Target, the tRNA threonylcarbamoyladenosine biosynthesis protein TsaE from Gammaproteobacteria: MKIENELEMLQAGAVFAKGLRPGLLIFLIGDLGAGKTTFVRGVLRALGHVGAVKSPTYNIVEPYELDNQLFYHFDLYRVSDAEELEYMGIRDYLRTDTISFVEWPDKGEGILPVADVVINFTINGTKRVLEMVAK

Starting nanobody, numbered sequentially along its chain: QVQLQESGGGLVQSGGSLRLSCAASRNILSFVVMGWYRQAPGNQRELVASIYGRGPTDYVDSVKGRFTISRDIAENTVYLQMNSLNPEDTAVYYCKGLTHERGIVDEYWGKGTQVTVSS

Modelled complex:
Amino acid sequence: MKIENELEMLQAGAVFAKGLRPGLLIFLIGDLGAGKTTFVRGVLRALGHVGAVKSPTYNIVEPYELDNQLFYHFDLYRVSDAEELEYMGIRDYLRTDTISFVEWPDKGEGILPVADVVINFTINGTKRVLEMVAK
Amino acid sequence: QVQLQESGGGLVQSGGSLRLSCAASRNILSFVVMGWYRQAPGNQRELVASIYGRGPTDYVDSVKGRFTISRDIAENTVYLQMNSLNPEDTAVYYCKGLTHERGIVDEYWGKGTQVTVSS
């Protein structure tokens, strides 16, 4: 899927949101500036969220509650040791009734479970390419 | 078959306003997102404004504060109010809608309406 600009990345997230179900774990893989957070914003827009959506780089996790569905947006960029996720109790976030988006999931290797969906973000000049793999 | 039909384009002086309409042949709430694209001669189409089925809107920076996307659900119509127009806004404007039904994503395009802004 080729993405020409930020608004198209938001639209891609919005379309993905229609396939969401409770308990999904989604990994977002790509370099800085590849559009991972913009994609999450598009998902939340489709579900009615109008506020800011920023990557929780310092807080690691940001919760959203929309239509009685609890969402978590993780950014593991600043995680230096995957065992930090055990100390924060990440297993309590990743439940059968929550939906979680994880940026930089390689930082949690060995602790994170297998994702239900992996989305790869590739930078191609001024454009972006998305590849989605369902497990 | 879903159809989208734009109207409201024309010639306007710089600083002027136009309102574009996009009439849909189906309930506009059935679209995940609808948006306006524009294409100037020699350029690629660019998405400039979006309205999601739940109501949120988003804009590119170049039109923020000047353009407003809205809808009338009863008339199955999406609008683009364009204020403070300048010659760089000259383009063919297209309405687009995206659906996601039973795992299938479909996109629908209007035929476009010309907007020309004179200096």

However plausible they seem, the structures and binding effects described here were computed, not measured.

## Mutant 1: Y52W and H100G

With Y52W and H100G, the binder was predicted to bind far less tightly than the starting design, which remained the template. Y52 in CDR2 had rested against target A14 and R45, while H100 in CDR3 had touched target V15 and K18 and hydrogen-bonded to the V15 backbone. The mutant could not be placed reliably, so neither edit could be singled out.

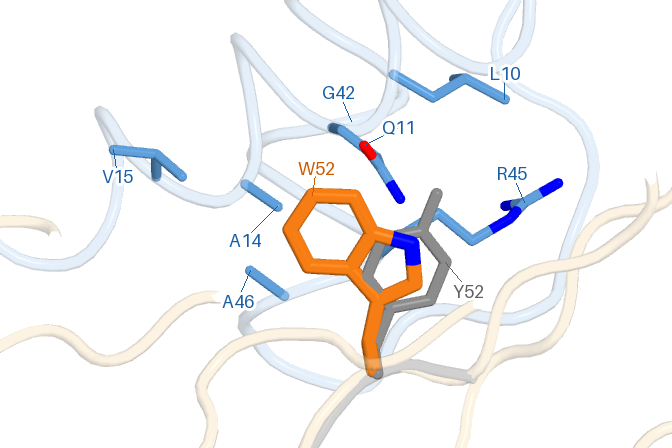
Y52W laid onto the earlier pose near target A14 and R45, with the old side chain gray, the new one orange and target residues blue. Throughout, dashed lines are the polar contacts of just the one model drawn; the discussion ignores those that don't recur across predictions.

## Mutant 2: S50L

Computed scoring placed S50L far above the template. In CDR2, serine had hydrogen-bonded to target Q11; leucine instead packed against both L7 and Q11. Covering this partly nonpolar helix surface probably outweighed the lost bond and some lost packing by binder V32, V33 and D58. The mutant became the template.

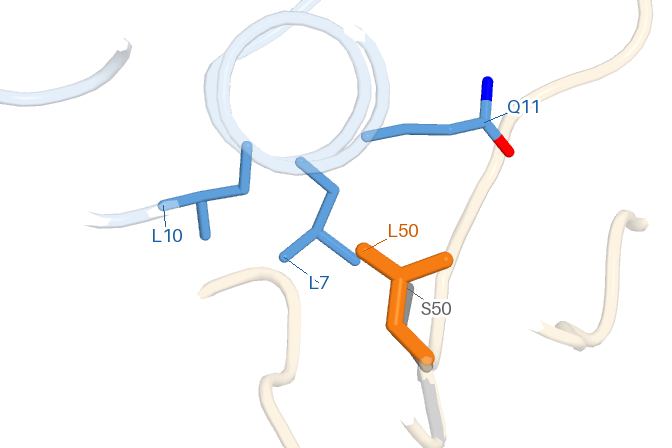
S50L beside target L7, L10 and Q11.

## Mutant 3: Y52Q

The Y52Q mutant, built from the new template, was predicted to be much the weaker binder. Tyrosine had lain against target A14, R45 and A46, whereas glutamine yielded no dependable pose. A flexible amide may have been a poor substitute for the broad ring.

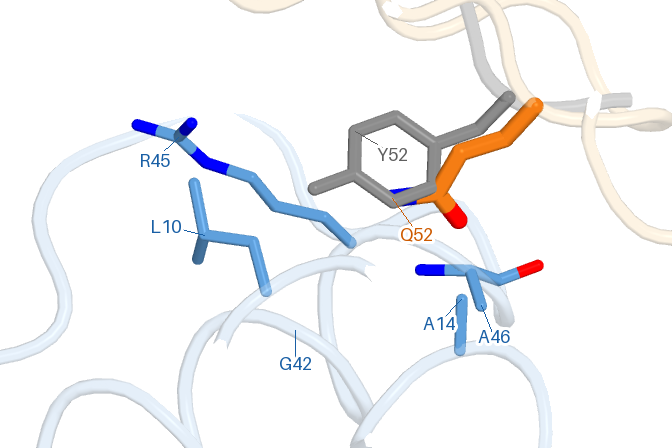
Y52Q near target A14, R45 and A46.

## Mutant 4: Y52I and Y59F

With Y52I and Y59F, modelled binding was far weaker. Isoleucine kept the tyrosine's three partners and added target L10, while CDR2 position 59 only grazed target L7 before and after. Elsewhere, binder R54 lost target L47 and its salt bridge to D67, and the binder's own L47 lost a backbone hydrogen bond to target N5. The branched side chain may have unsettled the fit, although the edits were not separated.

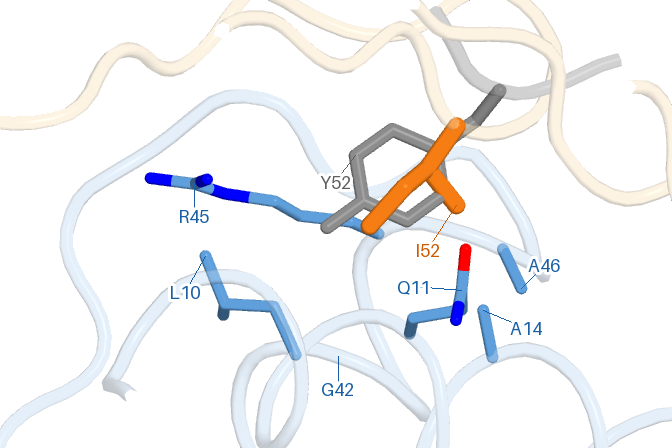
Y52I among target L10, A14, R45 and A46.

## Mutant 5: L50S and Y52F

The prediction put L50S with Y52F far below the template. Leucine had covered target L7 and Q11, and tyrosine A14, R45 and A46; their replacements gave no trustworthy pose. Undoing S50L was presumably costly. The mutant also differed from the starting design only by the Y52 hydroxyl, hinting that this group mattered too.

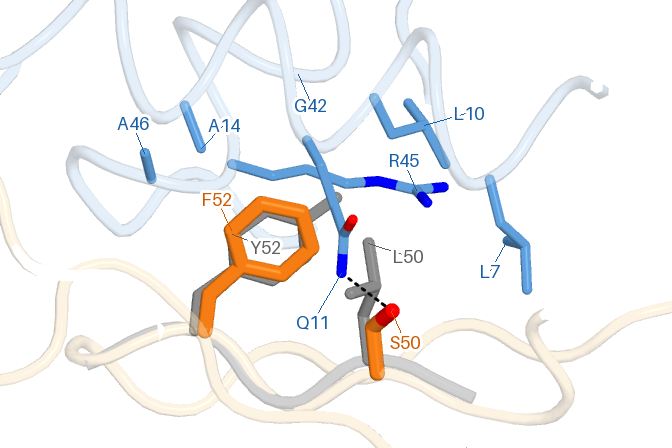
L50S and Y52F near target L7, Q11, A14 and R45.

## Mutant 6: R54K and H100Y

The mutant carrying R54K and H100Y was predicted to be the stronger binder and became the template. In CDR2, lysine preserved the positive charge, the salt bridge to target D67 and the packing against target L47 and G48, but let go of A46. Y100 kept target K18 while losing both interactions with V15. These losses did not explain the gain, and neither edit could be credited alone.

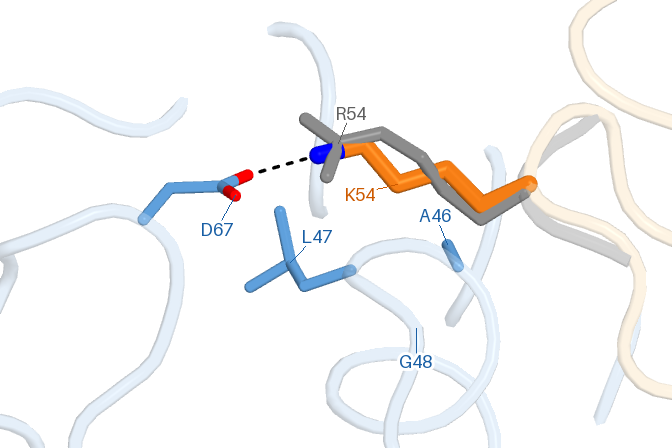
R54K beside target L47, G48 and D67.

## Mutant 7: V32Q and Y52E

With V32Q and Y52E, the binder was expected to hold the target far less tightly. V32 in CDR1 had touched target A14 and K18, sharing A14 with binder Y52. No reliable pose emerged. Placing an amide and a carboxylate against an alanine-lined surface may have cost too much in lost hydration, despite the nearby target R45.

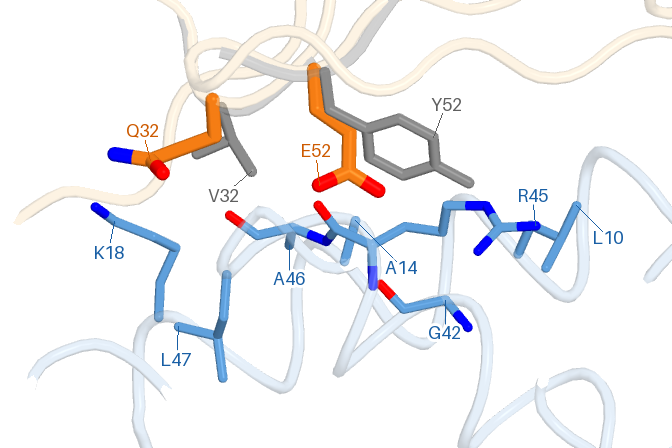
V32Q and Y52E laid onto the earlier pose near target A14, K18 and R45.

## Mutant 8: V32S and L50R

Scoring placed V32S with L50R far below the template in predicted binding. Both edits removed aliphatic side chains, one from target A14 and K18, the other from L7 and Q11. The new pose was too uncertain to read, but a long, charged arginine plausibly suited the surface around L7 poorly.

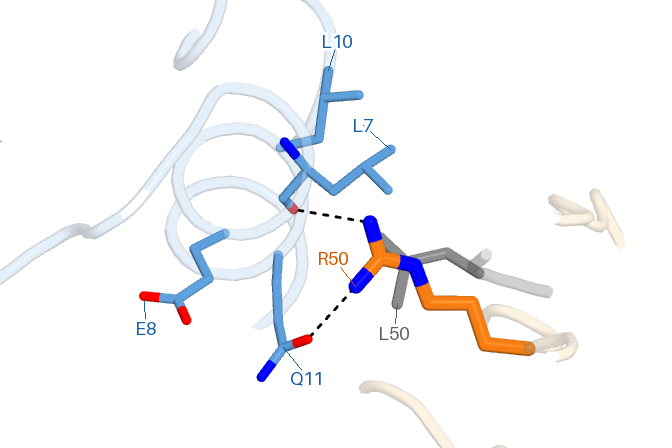
L50R near target L7, E8, L10 and Q11.

## Mutant 9: D58E

The D58E mutant was modelled as a far weaker binder than the template. Both acids at this CDR2 position touched target L10 and formed a salt bridge with R45. In the framework, however, binder Y37 lost its hydrogen bond to target E8, and binder L47 lost its hold on N5 and E8. Accommodating one extra methylene may have shifted the binder.

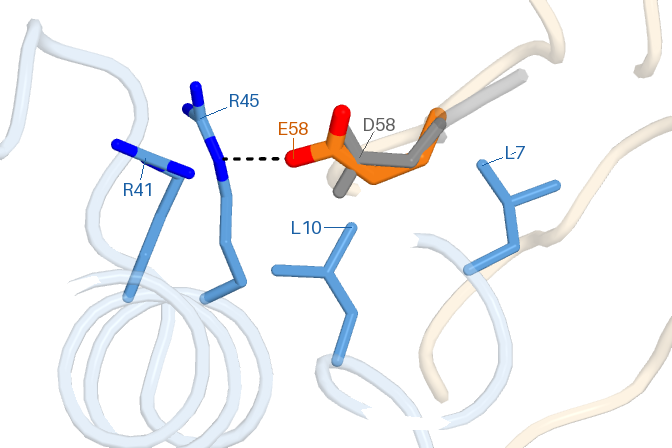
D58E beside target L10 and R45.

## Mutant 10: L50Y and Y100I

With L50Y and Y100I, predicted binding fell sharply. Y50 retained target L7 and Q11 and added a hydrogen bond to Q11, while I100 touched V15 as well as K18. Binder K96 and L98 also gained contacts, but the framework hydrogen bonds to target E8 and N5 disappeared. The ring at 50 was possibly too bulky, though its effect was not isolated.

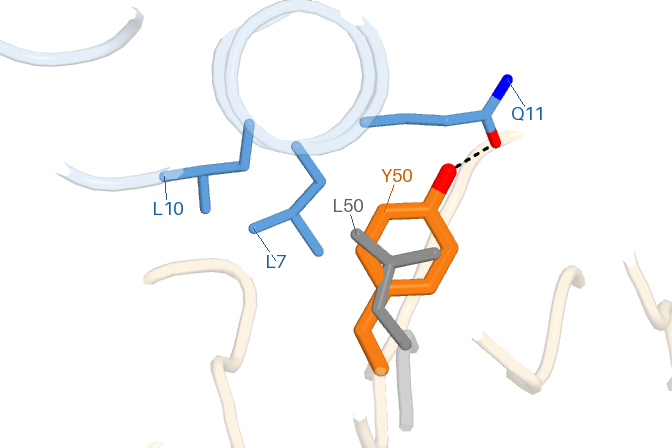
L50Y against target L7, L10 and Q11.

## Mutant 11: L50I and P56L

The calculation ranked L50I with P56L above the template, and both edits were carried forward. Isoleucine kept target L7 but left Q11. L56 in CDR2 met target R45, G48 and V50, as proline had. Binder T57 gained a backbone hydrogen bond to target R45 and Y100 reached target G19, while V32 and K54 lost target A14 and G48, respectively. Removing proline may have freed the loop to make the new bond, but either edit could have supplied the gain.

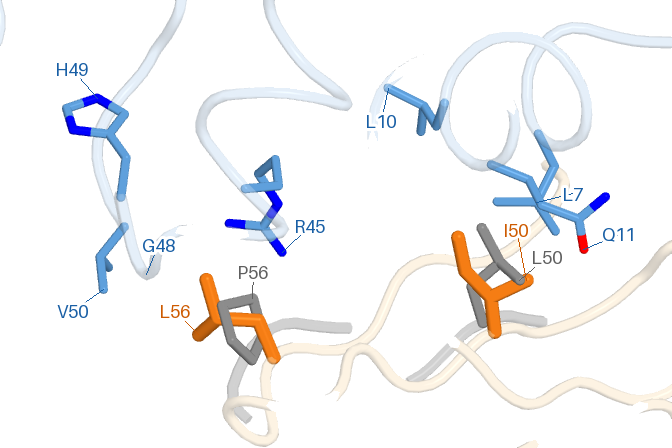
L50I and P56L with target L7, Q11, R45, G48 and V50.

## Mutant 12: V32F and Y100F

The mutant with V32F and Y100F was predicted to be neither clearly stronger nor weaker, and the template stood. F32 touched target V15 and K18 just as valine had, and F100 kept K18 but lost G19. Binder V105 left target V15, and Y37 lost its bond to target E8, suggesting that this bond alone was not decisive.

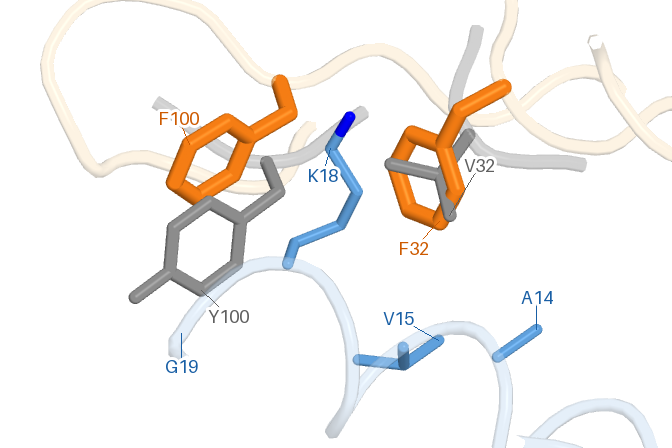
V32F and Y100F near target V15, K18 and G19.

## Mutant 13: L29S and K54R

With L29S and K54R, the binder was expected to bind about as tightly, and neither edit was kept. Position 29 in CDR1 made no lasting contact in either form. Arginine retained target L47 and the D67 salt bridge and added a hydrogen bond to the backbone of that leucine, while binder Y100 lost target G19. Either positive side chain seemed adequate.

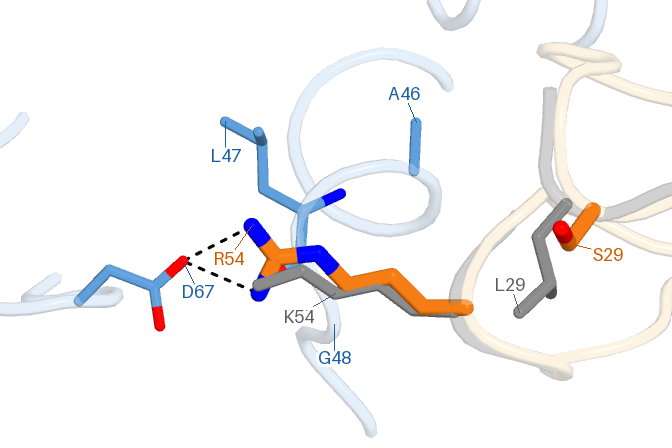
The K54R and L29S mutant, with target L47, G48 and D67.

## Mutant 14: I50N

Computed scoring placed I50N below the template. Isoleucine had touched only target L7; asparagine touched L7 and Q11 and hydrogen-bonded to Q11 and the L7 backbone, and binder V32 regained target A14. The new bonds probably failed to repay the cost of stripping water from the amide.

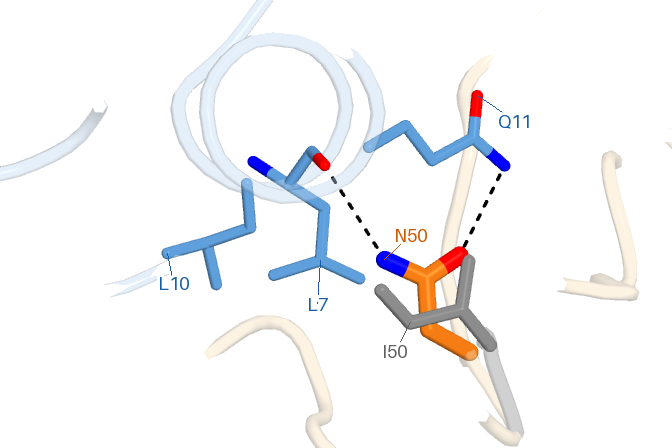
I50N beside target L7, L10 and Q11.

## Mutant 15: Y52W

Built from the template with Y52W alone, this mutant was the weaker binder in the prediction. Tryptophan kept target A14, R45 and A46 and reached L10. Binder V32 moved from target V15 and K18 to A46, K54 gained target G48 and V50, and Y37 lost its bond to target E8. The larger ring apparently fitted only by rearranging its neighbors.

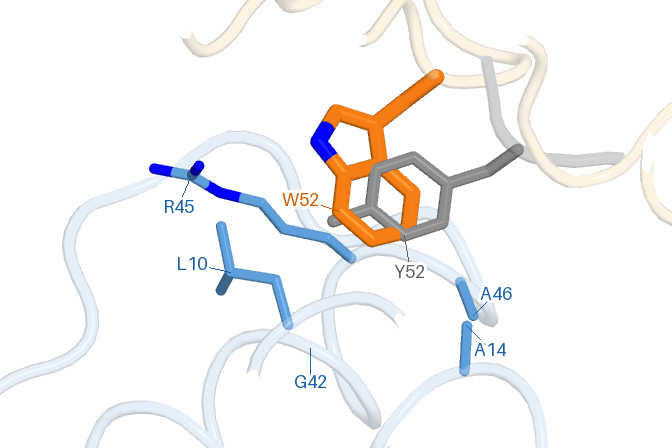
Y52W among target L10, A14, R45 and A46.

## Mutant 16: L98V and Y100Q

With L98V and Y100Q, modelled binding was about unchanged, and the template was retained. In CDR3, L98 had leaned on target Q11, whereas valine merely brushed V15. Q100 kept target K18 but lost G19. These positions seemed to tolerate smaller side chains.

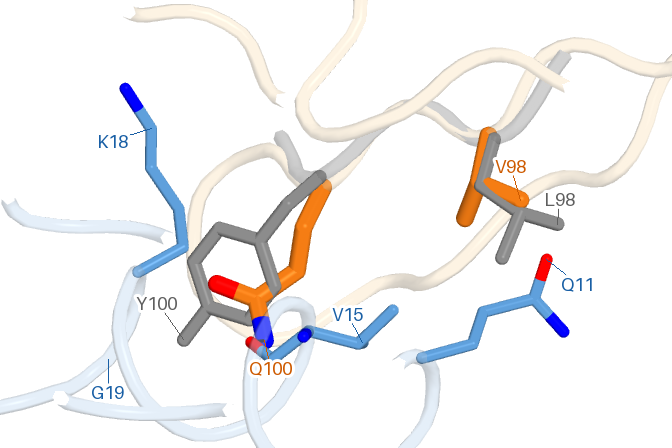
L98V and Y100Q near target Q11, V15, K18 and G19.

## What the predictions favored

The best design was mutant 11, which carried S50I, R54K, P56L and H100Y and was predicted to bind far better than the start, with a confidently modelled interface.

Final sequence: QVQLQESGGGLVQSGGSLRLSCAASRNILSFVVMGWYRQAPGNQRELVAIIYGKGLTDYVDSVKGRFTISRDIAENTVYLQMNSLNPEDTAVYYCKGLTYERGIVDEYWGKGTQVTVSS

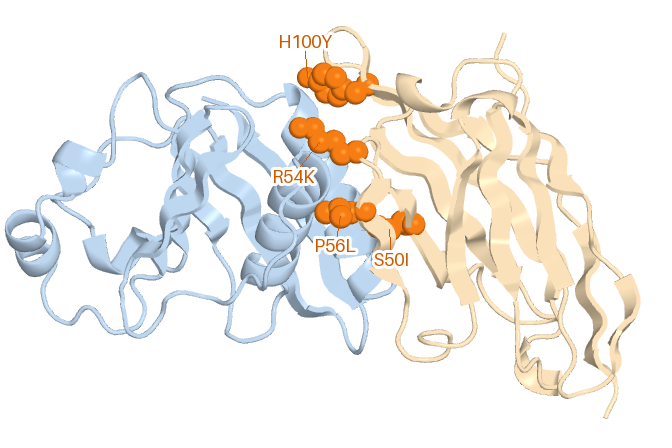
The final complex, with the target pale blue, the binder pale orange and side chains that differ from the start as orange spheres.

The predictions favored an interface centered on CDR2. Binder position 50 did best with leucine or isoleucine against target L7, and 52 with tyrosine against target A14, R45 and A46. Lysine or arginine at 54 paired with target D67, and the short aspartate at 58 with target R45. Leucine at 56 was favored alongside I50. Framework Y37 and L47 supported this core around target N5, L7, E8 and Q11, while binder positions 32, 98 and 100 accepted some variation.

The predictions disfavored polar side chains at 50, every tested replacement of Y52, and a longer acid at 58. Charged or aromatic residues at 50 also fared poorly, though only paired edits tested them. Side chains of matching size and polarity counted for more than added contacts or hydrogen bonds.